Side-chain swaps in a minibinder against a YwqK family antitoxin

The target is a YwqK family antitoxin from a Bacillales toxin-antitoxin system, possibly a single domain of the protein. Its sequence is: MGGKILSREYVMKNGMIFGENFGYGGDDYDSFIVEYDQDNNEHLFTGIIYDCYENGNLASYYMVKSGIKDGEMVQFYPNGQVKKIKHLDKNTLEGKQKEFYENGVLKLVEYRVLGRLVSFKKYDLQGNVLEEKKESMESDLT

The site spans strands and neighbouring loops, with a little helix, and mixes aromatic, aliphatic and charged side chains.

The binder has 94 residues and starts as: RRPRRRPRRFSDDGSLELELVEDPGGPPGSARISGDGSDEEKEDAEETFRALAAHAKKLSRPELFRKLDAFLIRFDIDLTEEEELAYVDFLLAQ

Computed backbone of the complex, before any changes:
């Protein structure tokens, strides 16, 4: 399995809350996540960025290394249940990506290679497969 | 000099949606952004997509997939596989 979901306590202790001190910059295409200092200078950010709902529950976090999203991006429902887990390899979706219903039931699993969607399964609230995509097995052009 | 570009809050309750605009009289690479977000966030997403489209021909197909994926992640936009492939083809045709 990919990376683990970090706890609220770990994220709030070790991460930085999202705010006006962050932006995109670092090159001519504004490709990197930067933090601004008191003199308005940009610095590539490394760390965890998070935010919270008004009720204090963790709303999301994501991992950044040298201005690039690298690791897990996790979004939560206001009730604290996980909503989305995305795995990023240097700003690119890679491997398994998951979404859940508000009650914690798996809704979607995707598999990606270098950002490309290779396969997926969507589920209903009872765990039945609603839709899926697998690699095509037919290659006969005749 | 461009204005600062703030990251979108990943935790927004809704998501943004992207729809390609096939407007014969409009600028190349046009898209409509809708869904739950401020007008400012939607305008930023539309401008960012147009910039991607303007540079798409300088990119290989794998590079364009990476750039589109980064755009989708930045603005928390979900596309189906078919849409993602179609959007890459659209961008390469601009």
């Amino acid at each position: 399995m990919g990376g683990k979901i970090l706890s609220r306590e770990y994220v709030m202790k070790n991460g930085m809350i999202f705010g006006e001190n962050f932006g995109y910059g670092g090159d001519d295409y504004d490709s990197f996540i930067v933090e601004y200092d008191q003199d308005n200078n940009e610095h590539l950010f490394t760390g965890i960025i998070y935010d919270c709902y008004e009720n204090g529950n963790l709303a999301s976090y994501y991992m950044v290394k040298s201005g690039i999203k690298d690791g897990e991006m996790v979004q939560f429902y206001p009730n604290g249940q996980v909503k989305k887990i995305k795995h990023l390899d240097k700003n690119t979706l890679e491997g398994k990506q998951k979404e859940f219903y508000e009650n914690g039931v798996l809704k979607l699993v995707e598999y990606r290679v270098l950002g490309r969607l290779v396969s997926f399964k969507k589920y209903d609230l009872q765990g039945n497969v609603l839709e899926e995509k697998k690699e095509s097995m037919e290659s006969d052009l005749t | 000099r461009r204005p600062r570009r703030r990251p979108r809050r990943f935790s927004d309750d809704g998501s943004l949606e992207l729809e390609l605009v096939e407007d014969p009289g409009g600028p190349p690479g046009s898209a409509r952004i809708s869904g739950d977000g401020s007008d400012e966030e939607k305008e930023d997403a539309e401008e960012t997509f147009r910039a991607l489209a303007a540079h798409a021909k300088k990119l290989s197909r794998p590079e364009l997939f990476r750039k589109l994926d980064a755009f989708l992640i930045r603005f928390d936009i979900d596309l189906t596989e078919e849409e993602e492939l179609a959007y890459v083809d659209f961008l390469l045709a601009q």

Every structure and outcome here reflects a model's prediction of the interface; none comes from an experiment. Each mutant is compared with the working design, the best so far, and swaps always name binder residues. At the outset, the model cannot place the binder on the target with confidence.

The first mutant, D69→W with R74→I, is inferior by the score. Both swaps trade charge for hydrophobic bulk in helix 2, but neither version docks reliably, so contacts cannot explain the result.

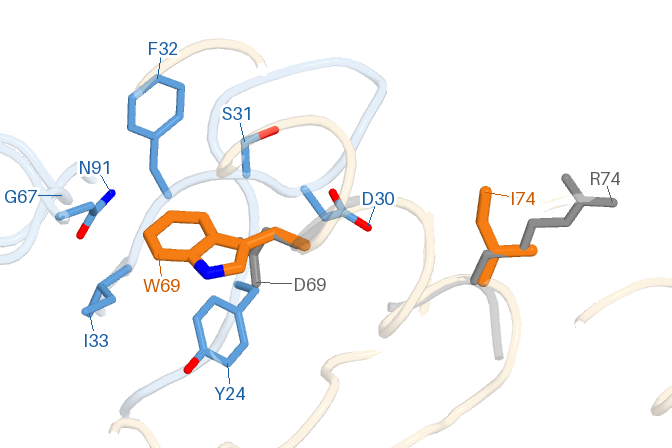
D69→W and R74→I near target Y24, S31 and N91, with the old binder laid onto the new pose, old side chains gray, new ones orange and target residues blue. Only one of the repeated predictions is pictured each time, with dashes for its possible hydrogen bonds; some don't hold up in repeat predictions, and the text doesn't count them.

F65→L with A70→S is less likely to bind, by the model. Helix 2 loses an aromatic ring and gains a hydroxyl, and the binder's placement remains uncertain.

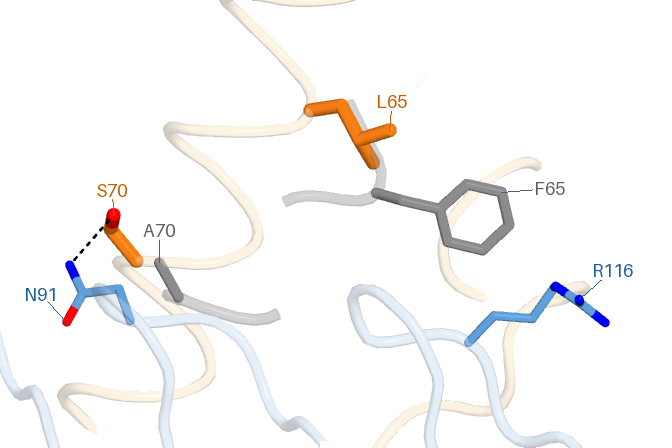
F65→L and A70→S with target N91 and R116.

Predicted affinity is lower for R6→A with R66→F. These swaps remove arginines from the N-terminal loop and helix 2, again with no dependable structure to interpret.

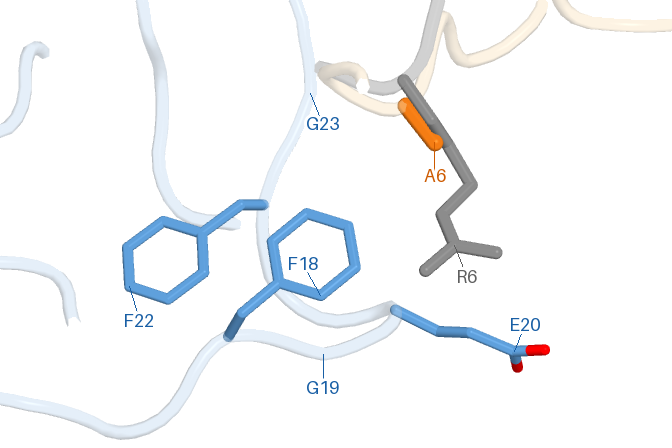
R6→A with target F18, E20 and F22.

D69→N with E81→D is predicted to stabilize the complex and becomes the working design. The binder now has a defined position. Its N69 lies against target L93 and G115 and hydrogen-bonds to the L93 backbone, while D81, in helix 3, rests on target L117 and forms a salt bridge with K133. A neutral amide can donate a hydrogen bond where aspartate cannot, which may suit this target loop, though neither swap is tested alone.

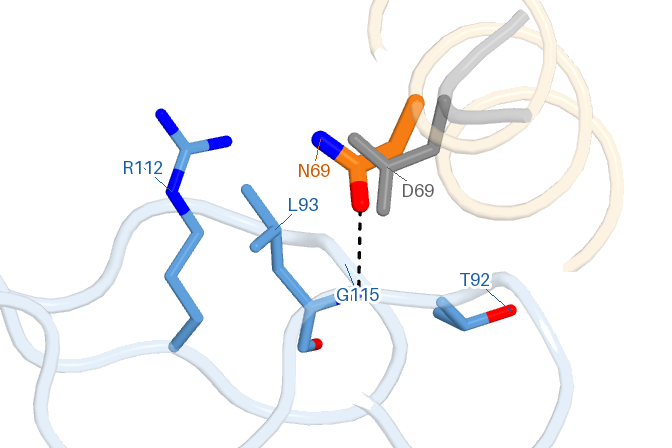
D69→N with target T92, L93 and G115.

R4→Y with R5→F leaves the score about level and is not kept. The loop arginines contact target E20, Y36, Y24 and D30, whereas the aromatic replacements find no lasting partner. The binder shifts and its K67 gains a salt bridge with target D30, perhaps offsetting the losses.

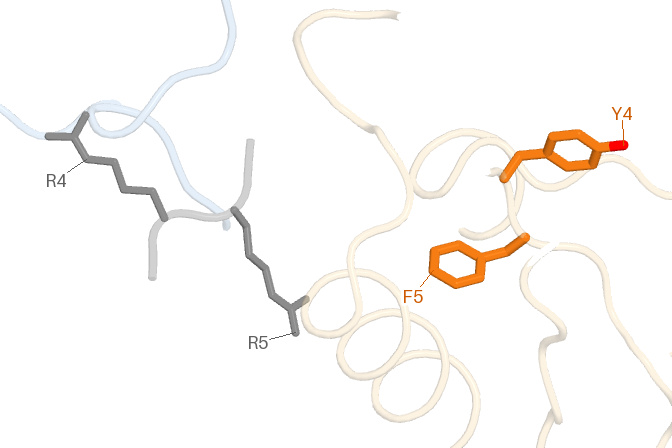
R4→Y and R5→F, with the old binder laid onto the new pose and no target residue near enough to draw.

For R2→K with F10→Q, predicted affinity is essentially unchanged, and the working design stands. Lysine preserves the salt bridge to target D30. Glutamine keeps the phenylalanine's contact with target M73, exchanges S60 for Y62, and hydrogen-bonds through its backbone to Q75, so these loop positions appear to allow some variation.

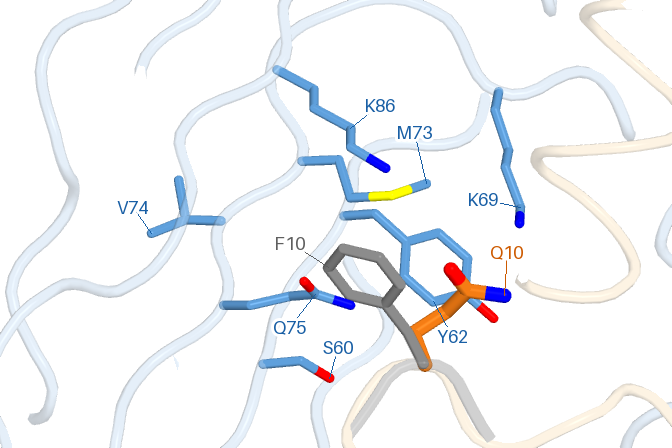
F10→Q with target S60, Y62, M73 and Q75.

P7→L with H55→R is superior by the score, and both swaps are carried forward. Like the proline, L7 covers target F18, F22, G23 and Y24, but it also reaches I33. In helix 1, R55 lies against target Y29, where histidine had no stable contact. Fuller coverage of the hydrophobic patch, the arginine's contact with the tyrosine, or both could account for the gain.

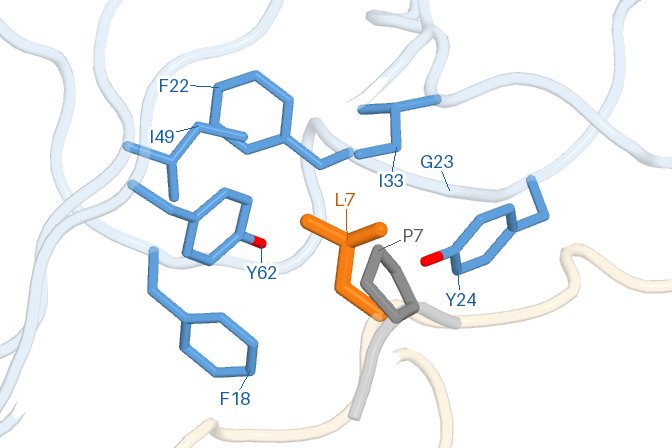
P7→L with target F18, F22, Y24 and I33.

R6→V with E84→Q is predicted to destabilize the complex. Binder R6 had paired with target E20, and E84, in helix 3, with target R112. Valine instead touches target G19, glutamine has no regular partner, and the binder moves. Either lost charge pair could be responsible.

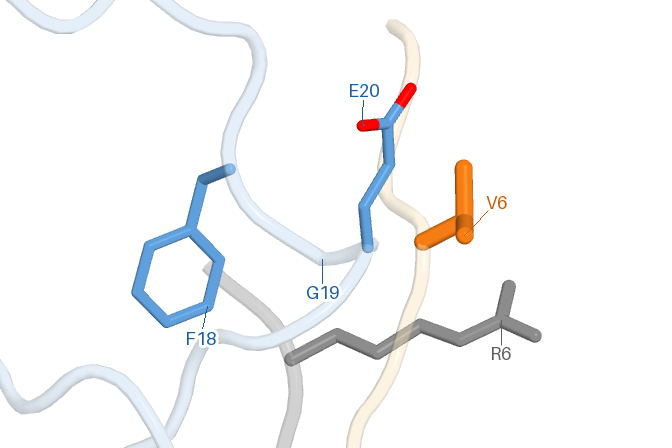
R6→V near target F18, G19 and E20, with the old binder laid onto the new pose.

The model finds R4→L with D12→Q less likely to bind. Leucine gives up the arginine's contact with target Y36 and its hydrogen bonds to N40 and the E20 backbone. Binder Q12 bonds to the backbone of target C52, where aspartate only grazed Y53 and Q75, but this apparently does not compensate.

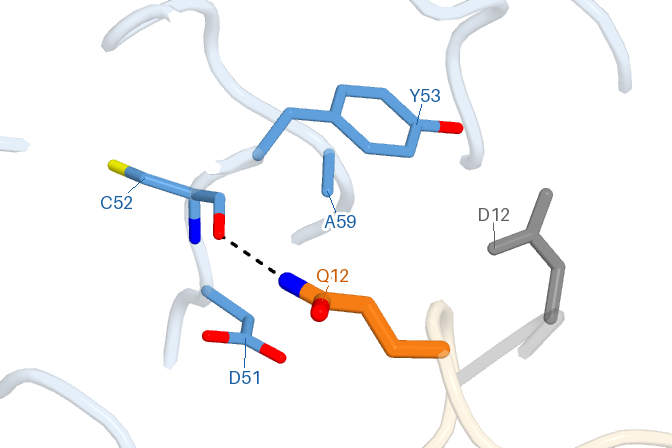
D12→Q near target D51, C52 and Y53, with the old binder laid onto the new pose.

With N69→L and A70→Y, predicted affinity is far lower. The model no longer settles on a placement. Leucine cannot reproduce the asparagine's side-chain hydrogen bonding at target L93, and tyrosine may be too large where alanine meets target N91.

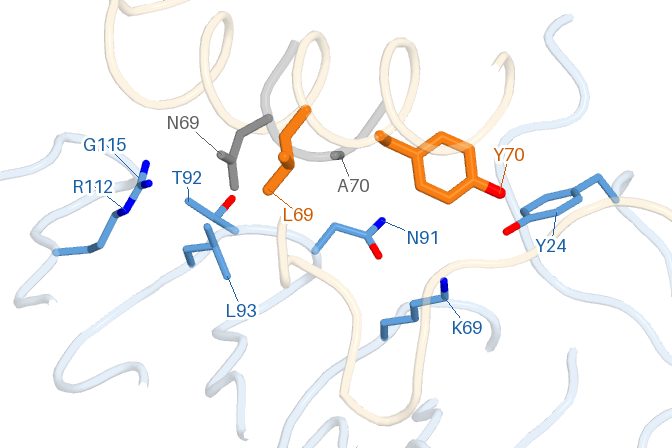
N69→L and A70→Y near target N91, L93 and G115, with the mutant laid onto the earlier pose.

R4→E with A70→L is far inferior by the score. Docking again becomes uncertain. Glutamate puts negative charge where arginine sat near target E20, and leucine may crowd target N91. Serine, tyrosine and leucine at binder position 70 all appear in losing mutants, although always beside another swap.

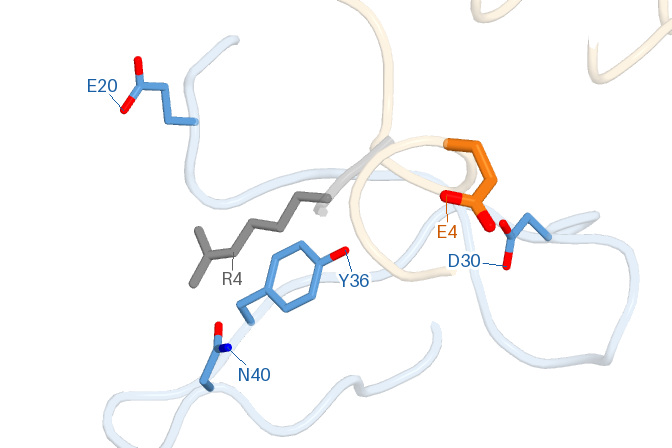
R4→E near target E20, Y36 and N40, with the mutant laid onto the earlier pose.

R6→N with R9→Y lowers predicted affinity. The salt bridges to target E20 and D51 disappear as the binder shifts. N6 touches target F18, which R9 used to contact, while Y9 makes no consistent contact. These acidic target residues seem to favor positive partners.

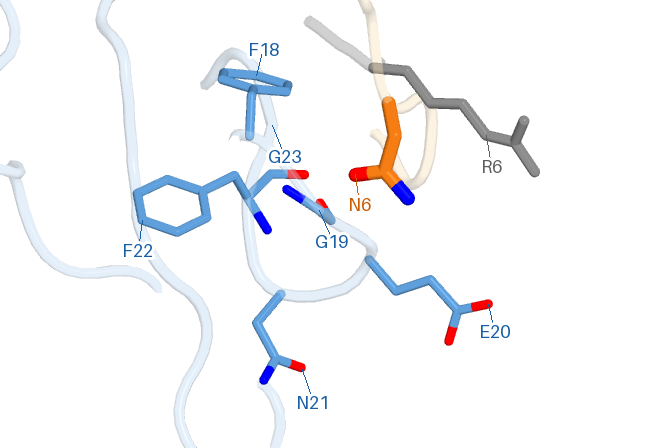
R6→N with target F18, E20 and F22.

L64→A with K67→R is predicted to stabilize the complex greatly, and both join the working design. Position 64 has no steady contact before or after. The lysine had none either, but R67 lies on target Y29, hydrogen-bonds to its side chain and backbone, and forms a salt bridge with D30. Arginine's flat guanidinium group can pack and donate hydrogen bonds in several directions, making it the likelier contributor, though the swaps are not separated. Elsewhere, binder R5 gains contact with target Y24, and binder R61 with target D140 and L141.

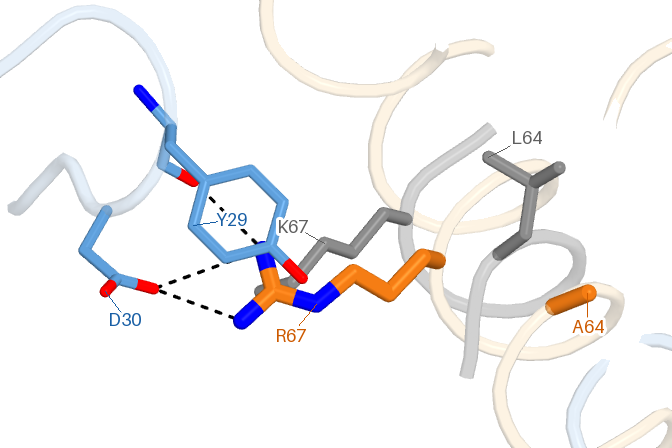
L64→A and K67→R with target Y29 and D30.

E40→A with E84→Q is much less likely to bind, by the model. Position 40, in helix 1, engages the target in neither form. Binder E84, however, now bridges to target R112 and R116, and glutamine replaces those charge pairs with a hydrogen bond to the G115 backbone. Binder N69 and D81 also lose contacts, suggesting that the whole patch loosens.

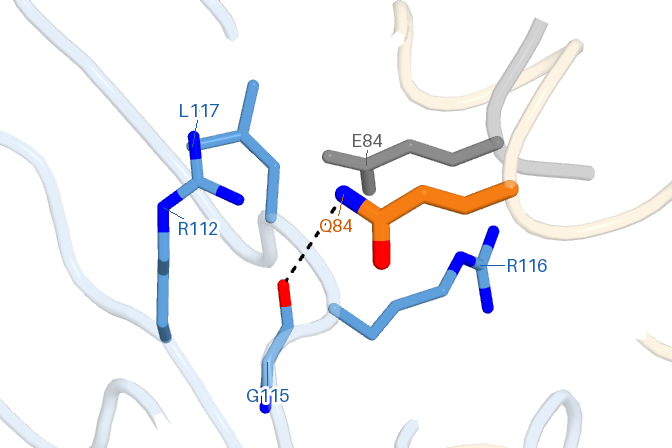
E84→Q with target R112, G115 and R116.

Pairing E43→R with E84→Q gives a mutant that is inferior by the score. Neither residue at position 43 holds on to the target, and Q84 makes the same trade as before. Because E84→Q loses with three different companions, the negative charge probably matters, though the contacts do not clearly explain the differing sizes of loss.

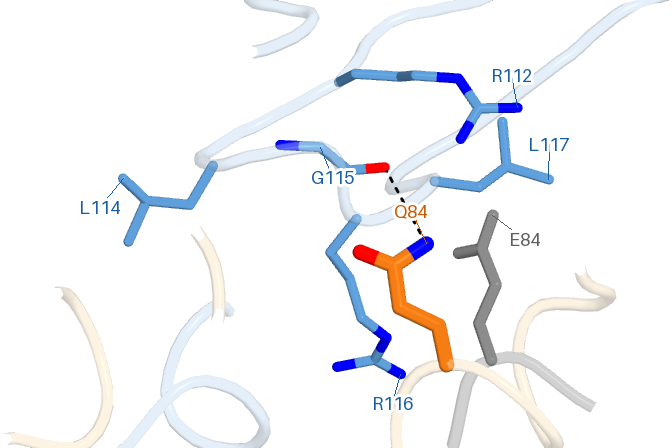
E84→Q with target R112, G115, R116 and L117.

D36→P with T48→A makes no appreciable difference to the score and is not adopted. Loop position 36 has no lasting contact either way, and alanine in helix 1 removes only a glancing touch on target D28.

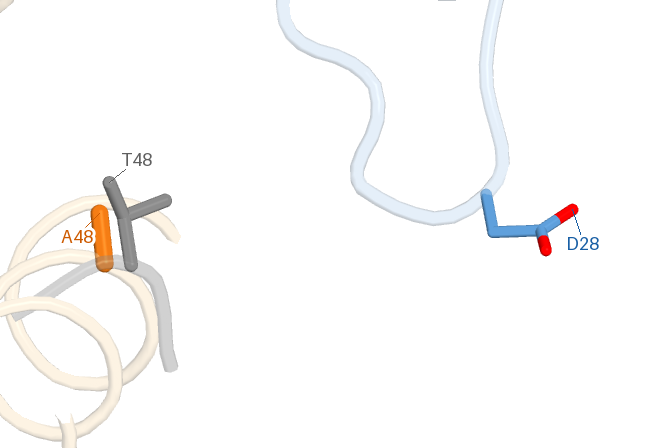
T48→A with target D28.

L52→I with R74→H is predicted to destabilize the complex severely. The binder loses its reliable placement. Its L52 only brushed target Y29, whereas R74 lay on target Y24 and hydrogen-bonded to S31. Histidine may be too short for that role, though the β-branched isoleucine could also disturb helix 1.

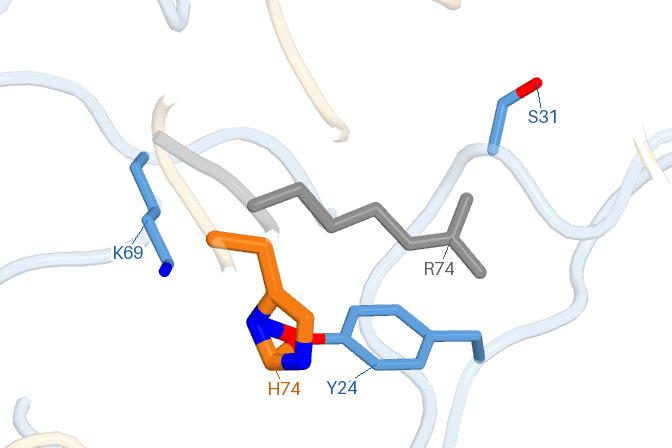
R74→H with target Y24, S31 and K69.

Predicted affinity is much lower with F65→L and L85→N. Both original side chains press against target R116 and D140, and F65 also reaches target L141. The smaller L65 touches only target G115 and R116, N85 disengages, and binder R61 loses its hold on the target's C-terminal end. This region appears to need substantial nonpolar surface.

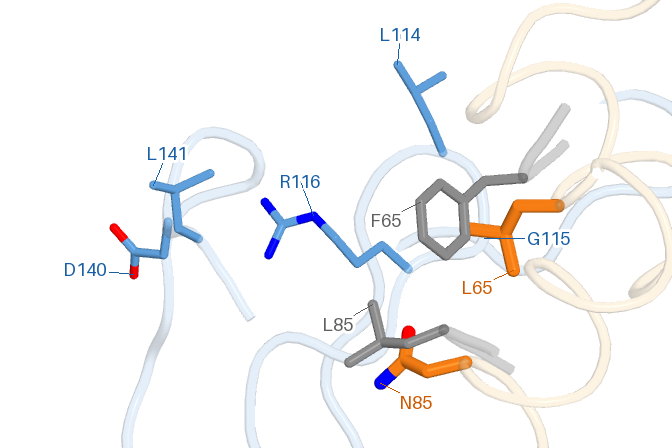
F65→L and L85→N with target R116, D140 and L141.

By the score, L7→V with R67→H is far inferior. Valine merely skims target F18 and G19 instead of covering the hydrophobic patch. Histidine still touches target Y29 but lacks the arginine's hydrogen bonds and its salt bridge to D30. The binder shifts, plausibly because the shorter side chains no longer anchor it.

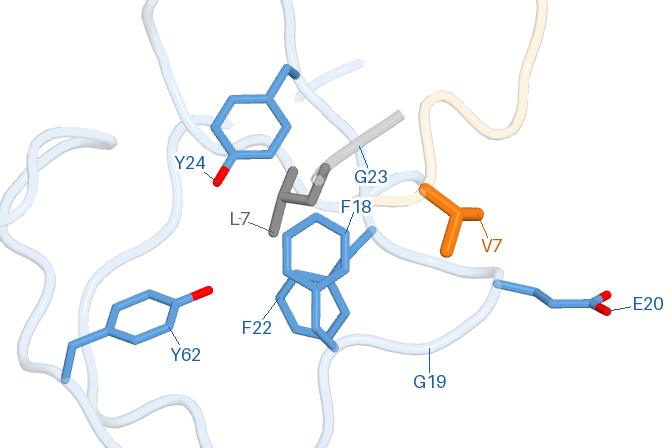
L7→V with target F18, G19, F22 and Y24.

The best design overall carries P7→L, H55→R, L64→A, K67→R, D69→N and E81→D. It is far superior to the start by the score and has a confidently predicted interface. Its sequence is: RRPRRRLRRFSDDGSLELELVEDPGGPPGSARISGDGSDEEKEDAEETFRALAARAKKLSRPEAFRRLNAFLIRFDIDLTDEEELAYVDFLLAQ

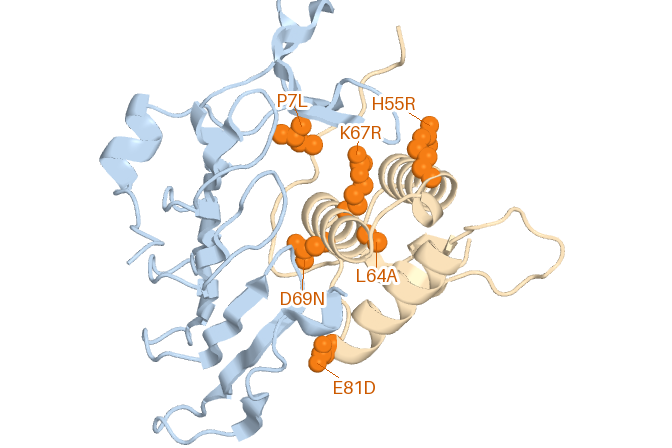
The whole final complex, with the target pale blue, the binder pale orange and side chains that differ from the start as orange spheres.

The predictions favor a binder whose N-terminal loop places a leucine-sized hydrophobe at position 7, against target F18, F22, Y24 and I33, with arginines at 6 and 9 for target E20 and D51. From the helices, they favor arginines at 55, 67 and 74, reaching the target's Y24, Y29, D30 and S31 region. Binder position 69 suits an amide that bonds to the backbone of target L93, and position 70 a small alanine. Acidic residues at binder 81 and 84 complement target K133, R112 and R116, while binder F65 and L85 supply nonpolar bulk near the target's C-terminus.

The predictions disfavor shortening binder positions 7, 67 or 74, enlarging 70, making 69 hydrophobic, neutralizing 84, or removing the bulk at 65 and 85. Positions 2, 10, 36 and 48 tolerate the swaps tried, while the evidence at 4 is mixed. Since every mutant carries a pair of swaps, each of these single-position preferences remains an inference.